# Mutating a minibinder against a stress-response A/B barrel protein

The target was a bacterial stress-response A/B barrel domain-containing protein.

Target sequence: MRHIVIFKYKPTATHDQIEKVTAALAELKNTIPGIVAFEHGINDSPEQKNLGYTHVYMFTFEDAAARDEYLPHPKHKEFGQMLEKLDILEDAFVIDYIP

Starting binder sequence: SMKRKRFKKALAIAQVLLDVADNSKSKTFREALQEAANIYARQNLPILGEEEGRREWERMLEEHKERRAKQ

Predicted starting complex, target first:
């Protein structure tokens, strides 16, 4: 199962803050069972048709049950609290699908 | 209109997925993002109606292809 998150960061977000978010997401693979892979990338389109959604993060889960257990997991909640305190996220989208 | 704004947002998300896919060295990540872009676009085609939605989706794909050809 693939869990894809697209972030739009506020203009106030710094490179160091965004790197902290990426690192915190990567660490969840080490602390939450059932995550097979973590991959991420940046949209650098010069036309700005992306509406500011620039960062893509993907977890691959073993199955849908692993994804369902991820959402309420204490470590995922800690990530959410850290992200809220940083106050750098303007919007997010999630796409879930089974290959 | 609200419908057009929602559709433009959906196209922007799909375009982001395709742009990140094209820049990725990971075949798995690239293929996953291409698949996600197609799924997300098809879910949002009905916002403007099937015919207009498909036409706008195809225009976005052509613009994406042209950007790649210039890089």
């Amino acid at each position: 199962m693939r869990h894809i998150v697209i972030f739009k960061y506020k203009p106030t977000a710094t490179h160091d803050q965004i790197e902290k978010v990426t690192a915190a997401l990567a660490e969840l693979k080490n602390t939450i069972p059932g995550i097979v892979a973590f991959e991420h990338g940046i949209n650098d389109s010069p036309e700005q048709k992306n509406l500011g959604y620039t960062h893509v993060y993907m977890f691959t889960f073993e199955d849908a049950a692993a994804r369902d257990e991820y959402l309420p997991h204490p470590k995922h909640k800690e990530f959410g609290q850290m992200l809220e305190k940083l106050d750098i996220l303007e919007d997010a989208f999630v796409i879930d699908y089974i290959p | 209109s609200m419908k057009r704004k929602r559709f433009k947002k959906a196209l922007a998300i799909a375009q982001v997925l395709l742009d990140v896919a094209d820049n990725s060295k990971s075949k798995t990540f690239r293929e996953a993002l291409q698949e996600a872009a197609n799924i997300y676009a098809r879910q949002n085609l009905p916002i403007l109606g099937e015919e207009e939605g498909r036409r706008e989706w195809e225009r976005m794909l052509e613009e994406h292809k042209e950007r790649r050809a210039k890089q």

All structures and binding effects here were model predictions, and experiments might show something different.

## Variant 1: V16T, E50P

Computationally, the binder carrying V16T and E50P bound comparably to its parent, the starting design. In helix 1, Val16 had rested against target Asn43, Asn50 and Tyr53. Threonine kept the branched shape and added hydrogen bonds to target Asn43 and the Tyr53 backbone, but binder Lys9 lost its hydrogen bond to that tyrosine. Position 50, in helix 3, made no lasting contact with either side chain. Neither mutation was kept.

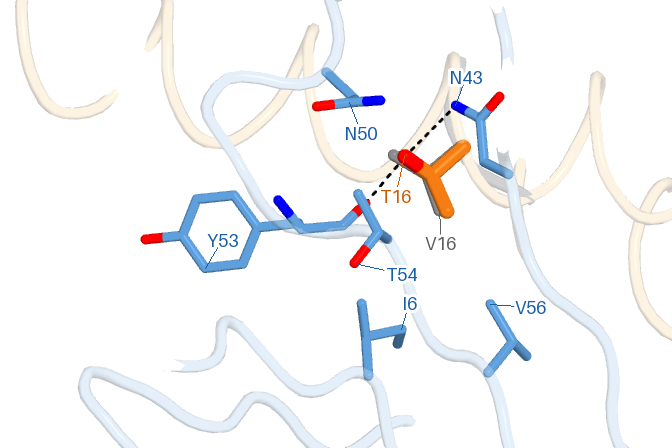
V16T near target Asn43, Tyr53 and Thr54, with the old side chain gray, the new one orange and target residues blue. Only one of the repeated predictions is pictured each time, with dashes for its possible hydrogen bonds; only those that persist from model to model count as bonds in the text.

## Variant 2: Q15N, T28E, I39L, Y40A

Compared with the parent, the binder carrying Q15N, T28E, I39L and Y40A showed a predicted gain in affinity. Asn15 hydrogen-bonded to target Ser45, whereas glutamine had only grazed target Lys49. In helix 2, Leu39 preserved the contact with target Tyr97, Ala40 largely let go of target Ile95, and binder Ala36 switched from that tyrosine to that isoleucine. Glu28 brought a like charge near target Glu39. These mixed changes singled out no cause, and all four mutations passed into the new parent.

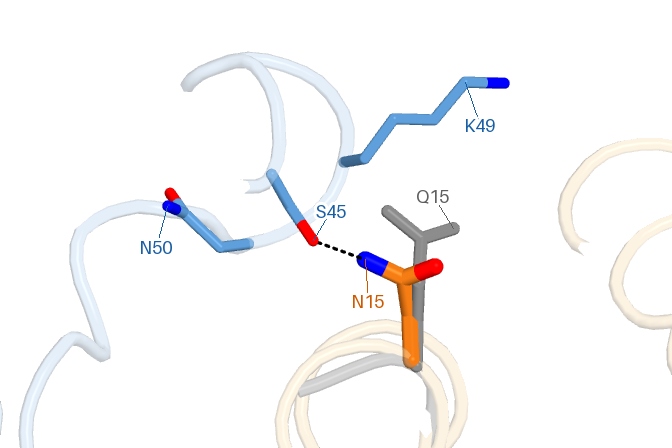
Q15N near target Ser45, Lys49 and Asn50.

## Variant 3: V16T, A40L

Together, V16T and A40L were predicted to stabilize the complex. Thr16 again hydrogen-bonded to target Asn43 and the Tyr53 backbone, while Leu40 covered target Phe93 and Ile95, a patch alanine had scarcely reached. Either the paired hydroxyl or the added hydrophobic burial could have helped. Both mutations were carried forward.

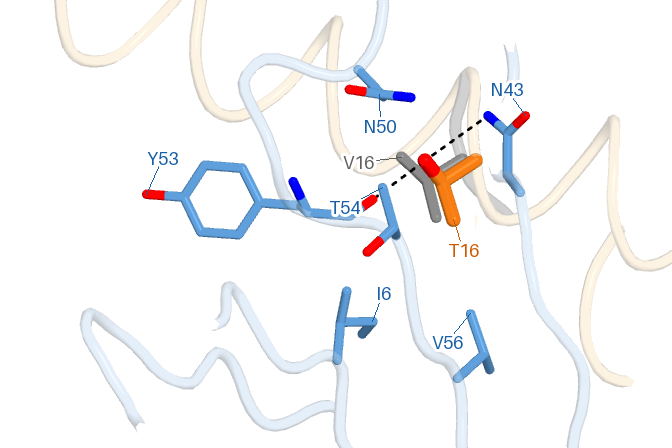
V16T among target Asn43, Asn50, Tyr53 and Thr54.

## Variant 4: D19Y, E56L

With D19Y and E56L, the modelled binder bound about as well as the parent, which was retained. Asp19 in helix 1 had hydrogen-bonded to target Asn43. Tyrosine lay against target Asn43 and Ser45 and bonded to Asp44 instead, apparently an even trade. Position 56 in helix 3 stayed out of the interface.

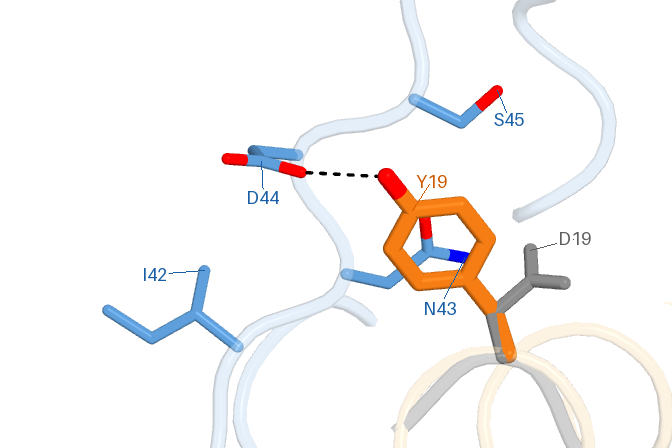
D19Y beside target Asn43, Asp44 and Ser45.

## Variant 5: A12L, D19Q, F29L, E35K

Relative to the parent, A12L, D19Q, F29L and E35K brought a large predicted loss of affinity and were discarded. Leu12 exchanged target Asn50 for Lys49, Leu29 lost the phenylalanine's contact with target His40, and Lys35 gave up the salt bridge to target Arg2. Gln19 preserved the hydrogen bond to target Asn43. Reversing a charge beside arginine was a plausible cost, though it could not be separated from the packing changes.

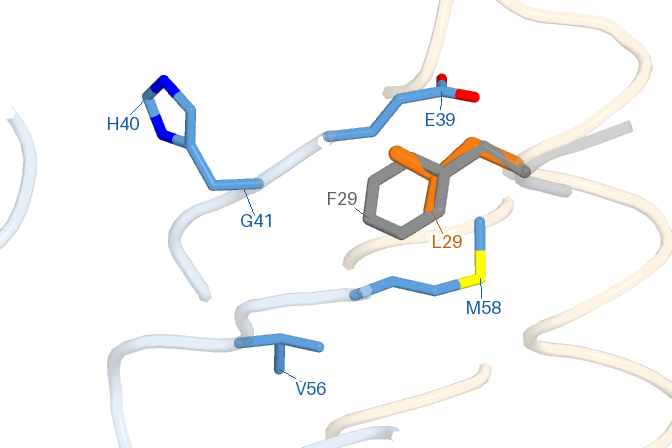
F29L near target Glu39, His40 and Met58.

## Variant 6: D19Y, K25E

D19Y with K25E left the computed stability of the complex essentially unchanged. Tyr19 again traded a hydrogen bond with target Asn43 for one with Asp44. Binder loop residue 25 had no regular partner on the target with either charge. The parent stood.

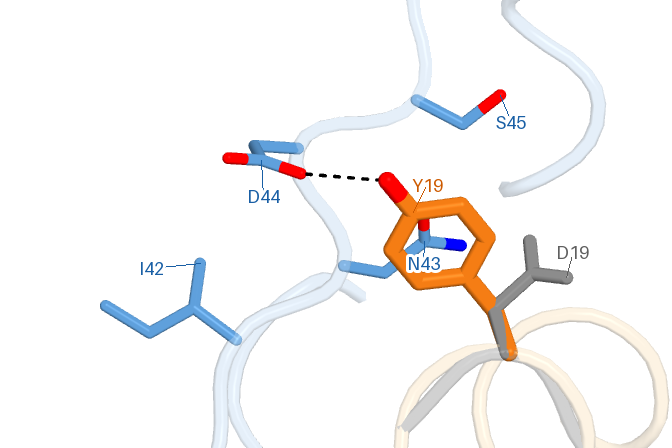
D19Y alongside target residues Ile42 to Ser45.

## Variant 7: R4Q, R6Q

In the model, the binder carrying R4Q and R6Q bound much like the parent. Neither helix 1 position engaged the target consistently before or after, which probably explained why removing the positive charges mattered so little. The mutations were dropped.

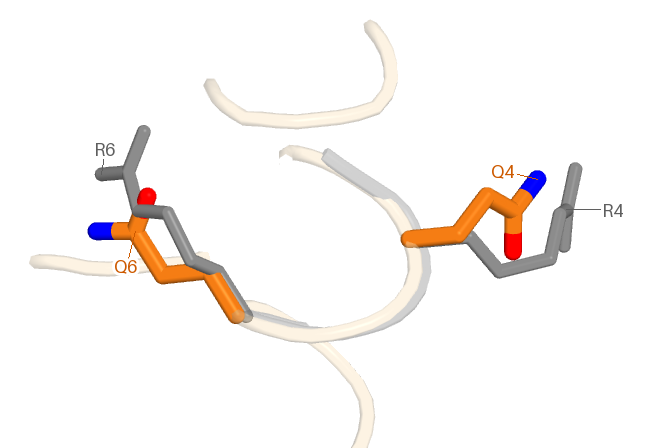
R4Q and R6Q, with no target residue close enough to draw.

## Variant 8: D19Y, N23R

Against the parent, the binder with D19Y and N23R showed no appreciable change in predicted affinity and was not adopted. Tyr19 repeated its contacts with target Asn43, Asp44 and Ser45. One helical turn along, Arg23 found no stable partner despite being longer than the asparagine it replaced.

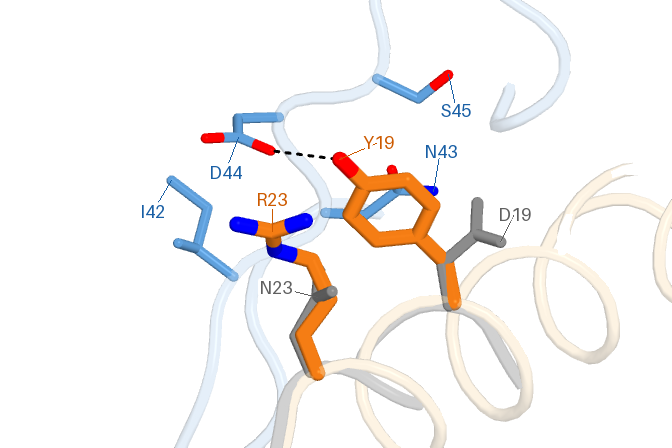
D19Y and N23R with target Asn43, Asp44 and Ser45.

## Variant 9: F29K, L39V

F29K and L39V were predicted to destabilize the complex and were set aside. Lys29 hydrogen-bonded to the backbone of target His40 but abandoned Met58. Binder Ser26 also lost its hydrogen bond to target Glu39, and binder Leu33 came away from target Ile4 and Val56. Although Val39 added a contact with target Ile95, the pattern suggested looser hydrophobic packing where the aromatic ring had been.

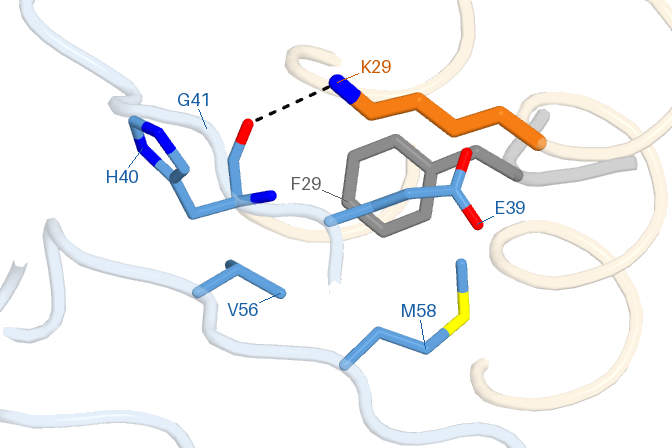
F29K beside target Glu39, His40, Val56 and Met58.

## Variant 10: D19Y, A32F

Computationally, the binder with D19Y and A32F bound less favorably than the parent, which stayed. Tyr19 behaved as before, and Phe32 retained alanine's contacts with target Arg2, Met58 and Tyr97. However, binder Glu35 lost its salt bridge to target Arg2, and binder Leu33 lost target Ile4 and Val56. Since earlier D19Y variants had been neutral, crowding of helix 2 by Phe32 seemed the likelier explanation.

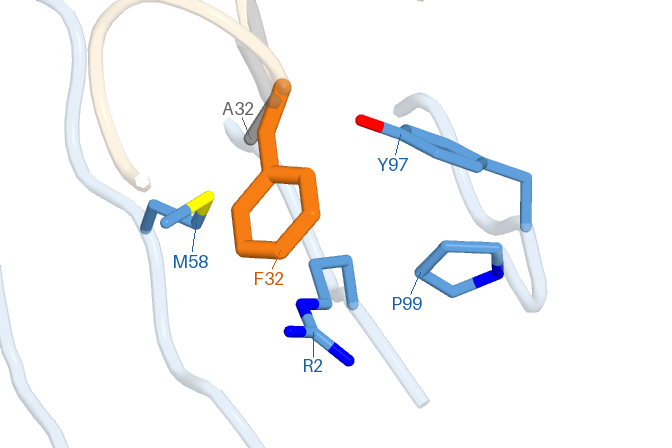
A32F near target Arg2, Met58 and Tyr97.

## Variant 11: A10I, N15D

Compared with the parent, the binder carrying A10I and N15D gained predicted affinity and became the new parent. In helix 1, Ile10 reached target Phe93, which alanine had not, plausibly burying more of the ring. Asp15, like the asparagine, only brushed the target, and binder Asp19 now sat near the like charge of target Asp44. The new hydrophobic contact offered the simplest reading, but neither mutation was tested alone.

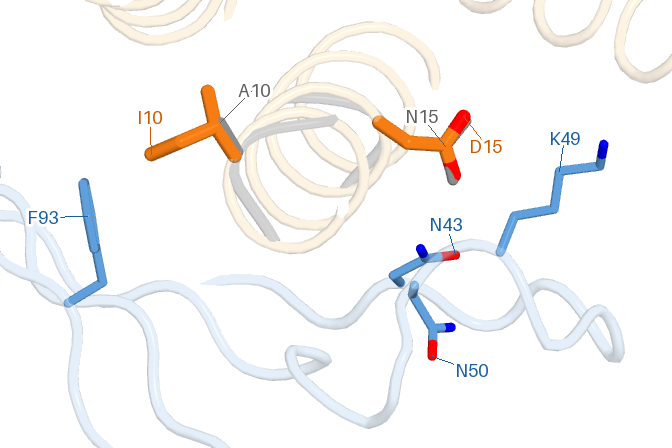
N15D and A10I with target Asn43, Lys49, Asn50 and Phe93.

## Variant 12: D19Y, E56L

On this parent, D19Y and E56L left the modelled complex about as stable as before and were not kept. Tyr19 replaced the like-charge pairing with target Asp44 by a hydrogen bond, while Leu56 remained uninvolved. Any benefit may have been offset by lost packing of binder Thr16 against target Tyr53 and of binder Val20 against target Val56.

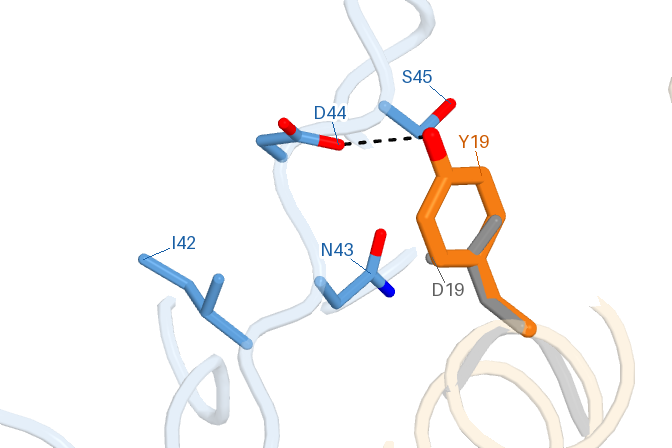
D19Y next to target Ile42, Asn43, Asp44 and Ser45.

## Variant 13: A12S, E35K

The binder carrying A12S and E35K was computed to bind less well than the parent and was rejected. Ser12 held alanine's contacts with target Asn50 and Leu51 and added a hydrogen bond to the Asn50 backbone. Lys35 still lay against target Tyr97 but could not pair with Arg2. As in variant 5, the broken salt bridge was a reasonable suspect.

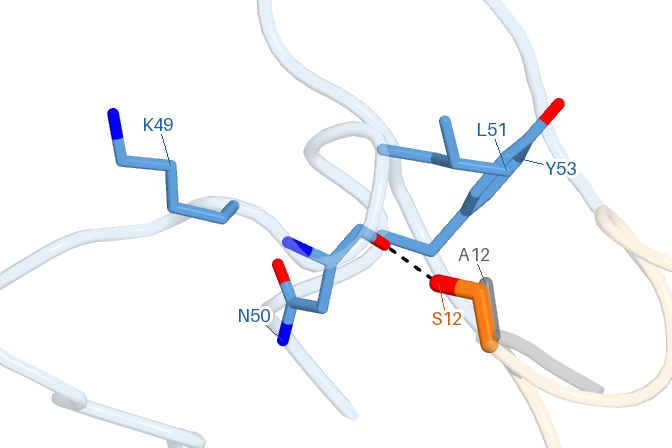
A12S near target Asn50 and Leu51.

## Variant 14: A12S, T16W

Relative to the parent, A12S with T16W produced a large drop in predicted affinity, and neither was retained. Trp16 touched target Tyr53 but lost threonine's hydrogen bonds, and this time Ser12 had no lasting contact. Binder Lys9 parted from target Tyr53 and Asp91, and binder Ile10 from target Phe93. The indole was probably too large for the site and levered this stretch of helix 1 away.

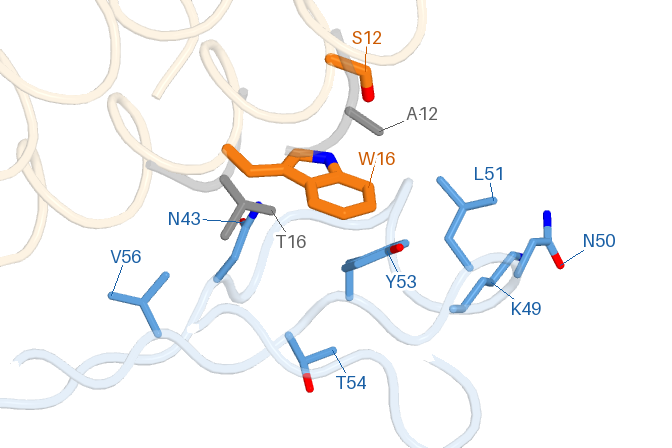
T16W and A12S with target Asn43, Asn50, Leu51 and Tyr53.

## Variant 15: A32K, E35F

A32K and E35F destabilized the predicted complex, so the parent remained. Lys32 formed a salt bridge with target Glu39, but approached the positive Arg2 and lost the backbone hydrogen bond to Tyr97. Phe35 touched target Tyr97 without replacing glutamate's salt bridge. Target Arg2 thus lost a countercharge and gained a like one, a likely penalty, and several helix 1 contacts also lapsed.

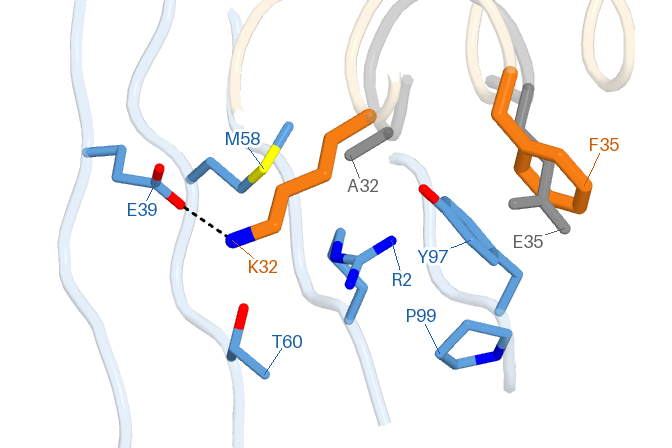
A32K and E35F near target Arg2, Glu39, Met58 and Tyr97.

## Variant 16: L33S, E63R

In the model, the binder with L33S and E63R bound unfavorably compared with the parent and was dropped. Small, polar Ser33 lost leucine's contact with target Ile4. In helix 3, Arg63 forfeited glutamate's salt bridge to target Lys49. Either loss could have mattered, and new contacts from binder Phe29 to target Gly41 and Val56 evidently did not compensate.

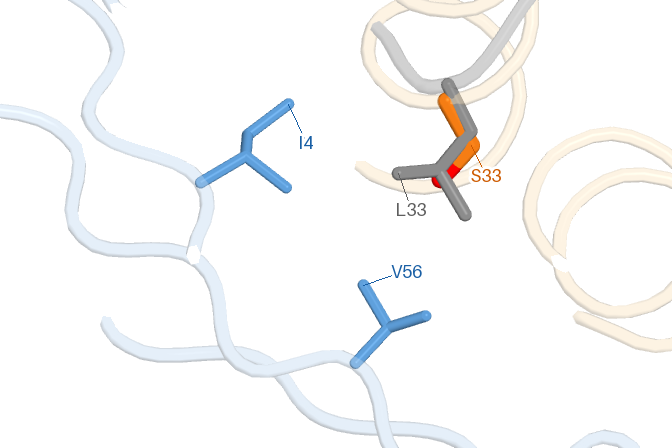
L33S with target Ile4 and Val56.

## Variant 17: T16A, Q71S

Against the parent, the binder carrying T16A and Q71S lost predicted affinity and was not carried forward. Ala16 still touched target Asn43 but gave up the hydrogen bonds and the contacts with target Tyr53 and Thr54. The binder's terminal residue 71 had no persistent contact either way, so the underfilled site at 16 was the more probable cause.

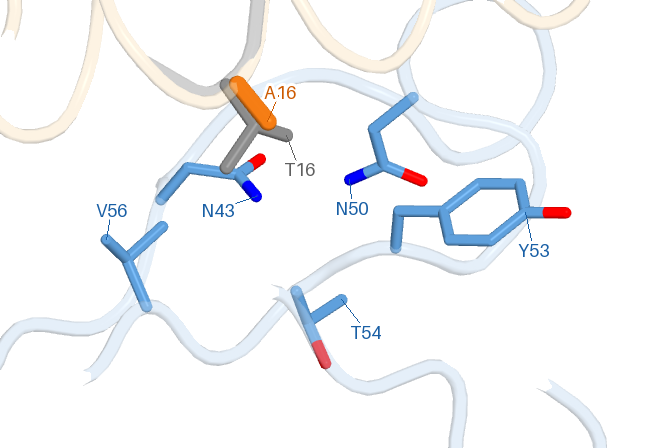
T16A near target Asn43, Tyr53 and Thr54.

## Variant 18: T16Q, D19N, A32Q, L33I

T16Q, D19N, A32Q and L33I were predicted to destabilize the complex greatly, and the parent was kept. Gln16 bonded to target Asn43 but not the Tyr53 backbone, and Ile33 only skimmed target Ile4. Asn19 removed the like charge near target Asp44, and Gln32 gained a hydrogen bond to target Arg2. Yet binder Ile10, Ala12 and Ile13 lost target Phe93, Asn50 and Ile6, respectively, suggesting that the combination unseated helix 1.

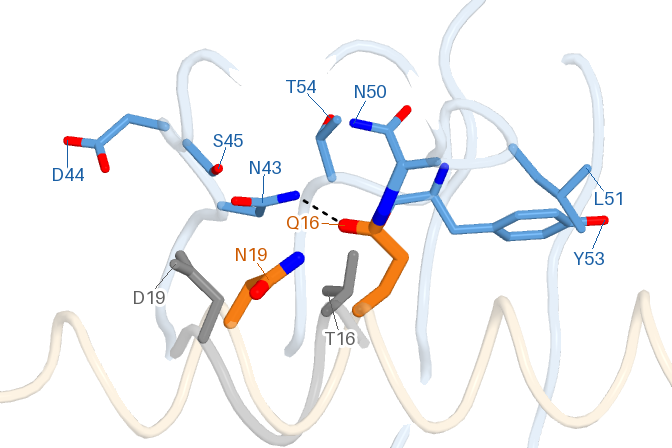
T16Q and D19N with target Asn43, Asp44, Tyr53 and Thr54.

## The final design and what the target favored

The best design was variant 11, predicted to bind far better than the start. It carried A10I, Q15D, V16T, T28E, I39L and Y40L.

Final binder sequence: SMKRKRFKKILAIADTLLDVADNSKSKEFREALQEAANLLARQNLPILGEEEGRREWERMLEEHKERRAKQ

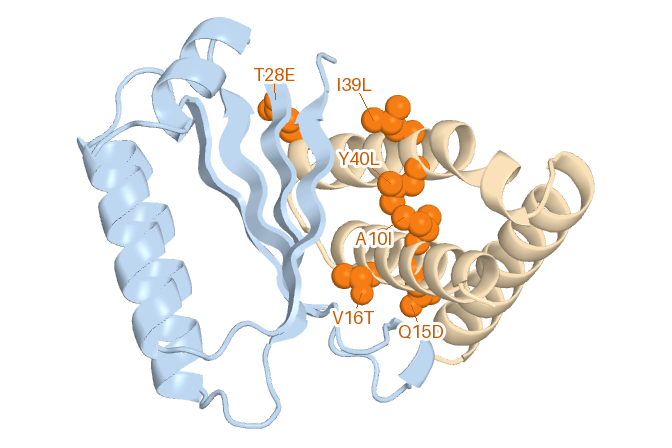
The final complex, with the target pale blue, the binder pale orange and side chains that differ from the start as orange spheres.

The predictions favored hydrophobic coverage of the target's strands. From helix 1, Ile10, Ile13, Leu17 and Val20 covered a surface including target Phe93, Ile6 and Val56. From helix 2, Phe29 met target Met58, Leu33 met target Ile4, and Ala36, Leu39 and Leu40 lay across target Phe93, Ile95 and Tyr97. Binder position 16 suited a compact, branched side chain, with threonine adding hydrogen bonds, while 12 and 32 fared best as alanine. Complementary charges completed the interface, pairing binder Lys9, Glu35 and Glu63 with target Asp91, Arg2 and Lys49, respectively.

Because mutations always came in groups, each preference remained an inference. The predictions were largely indifferent to tyrosine at binder position 19 and to changes outside the interface. They disfavored designs that enlarged Ala32, replaced Phe29 or Leu33, put a tiny, long or bulky side chain at 16, or removed the negative charge at 35 or 63.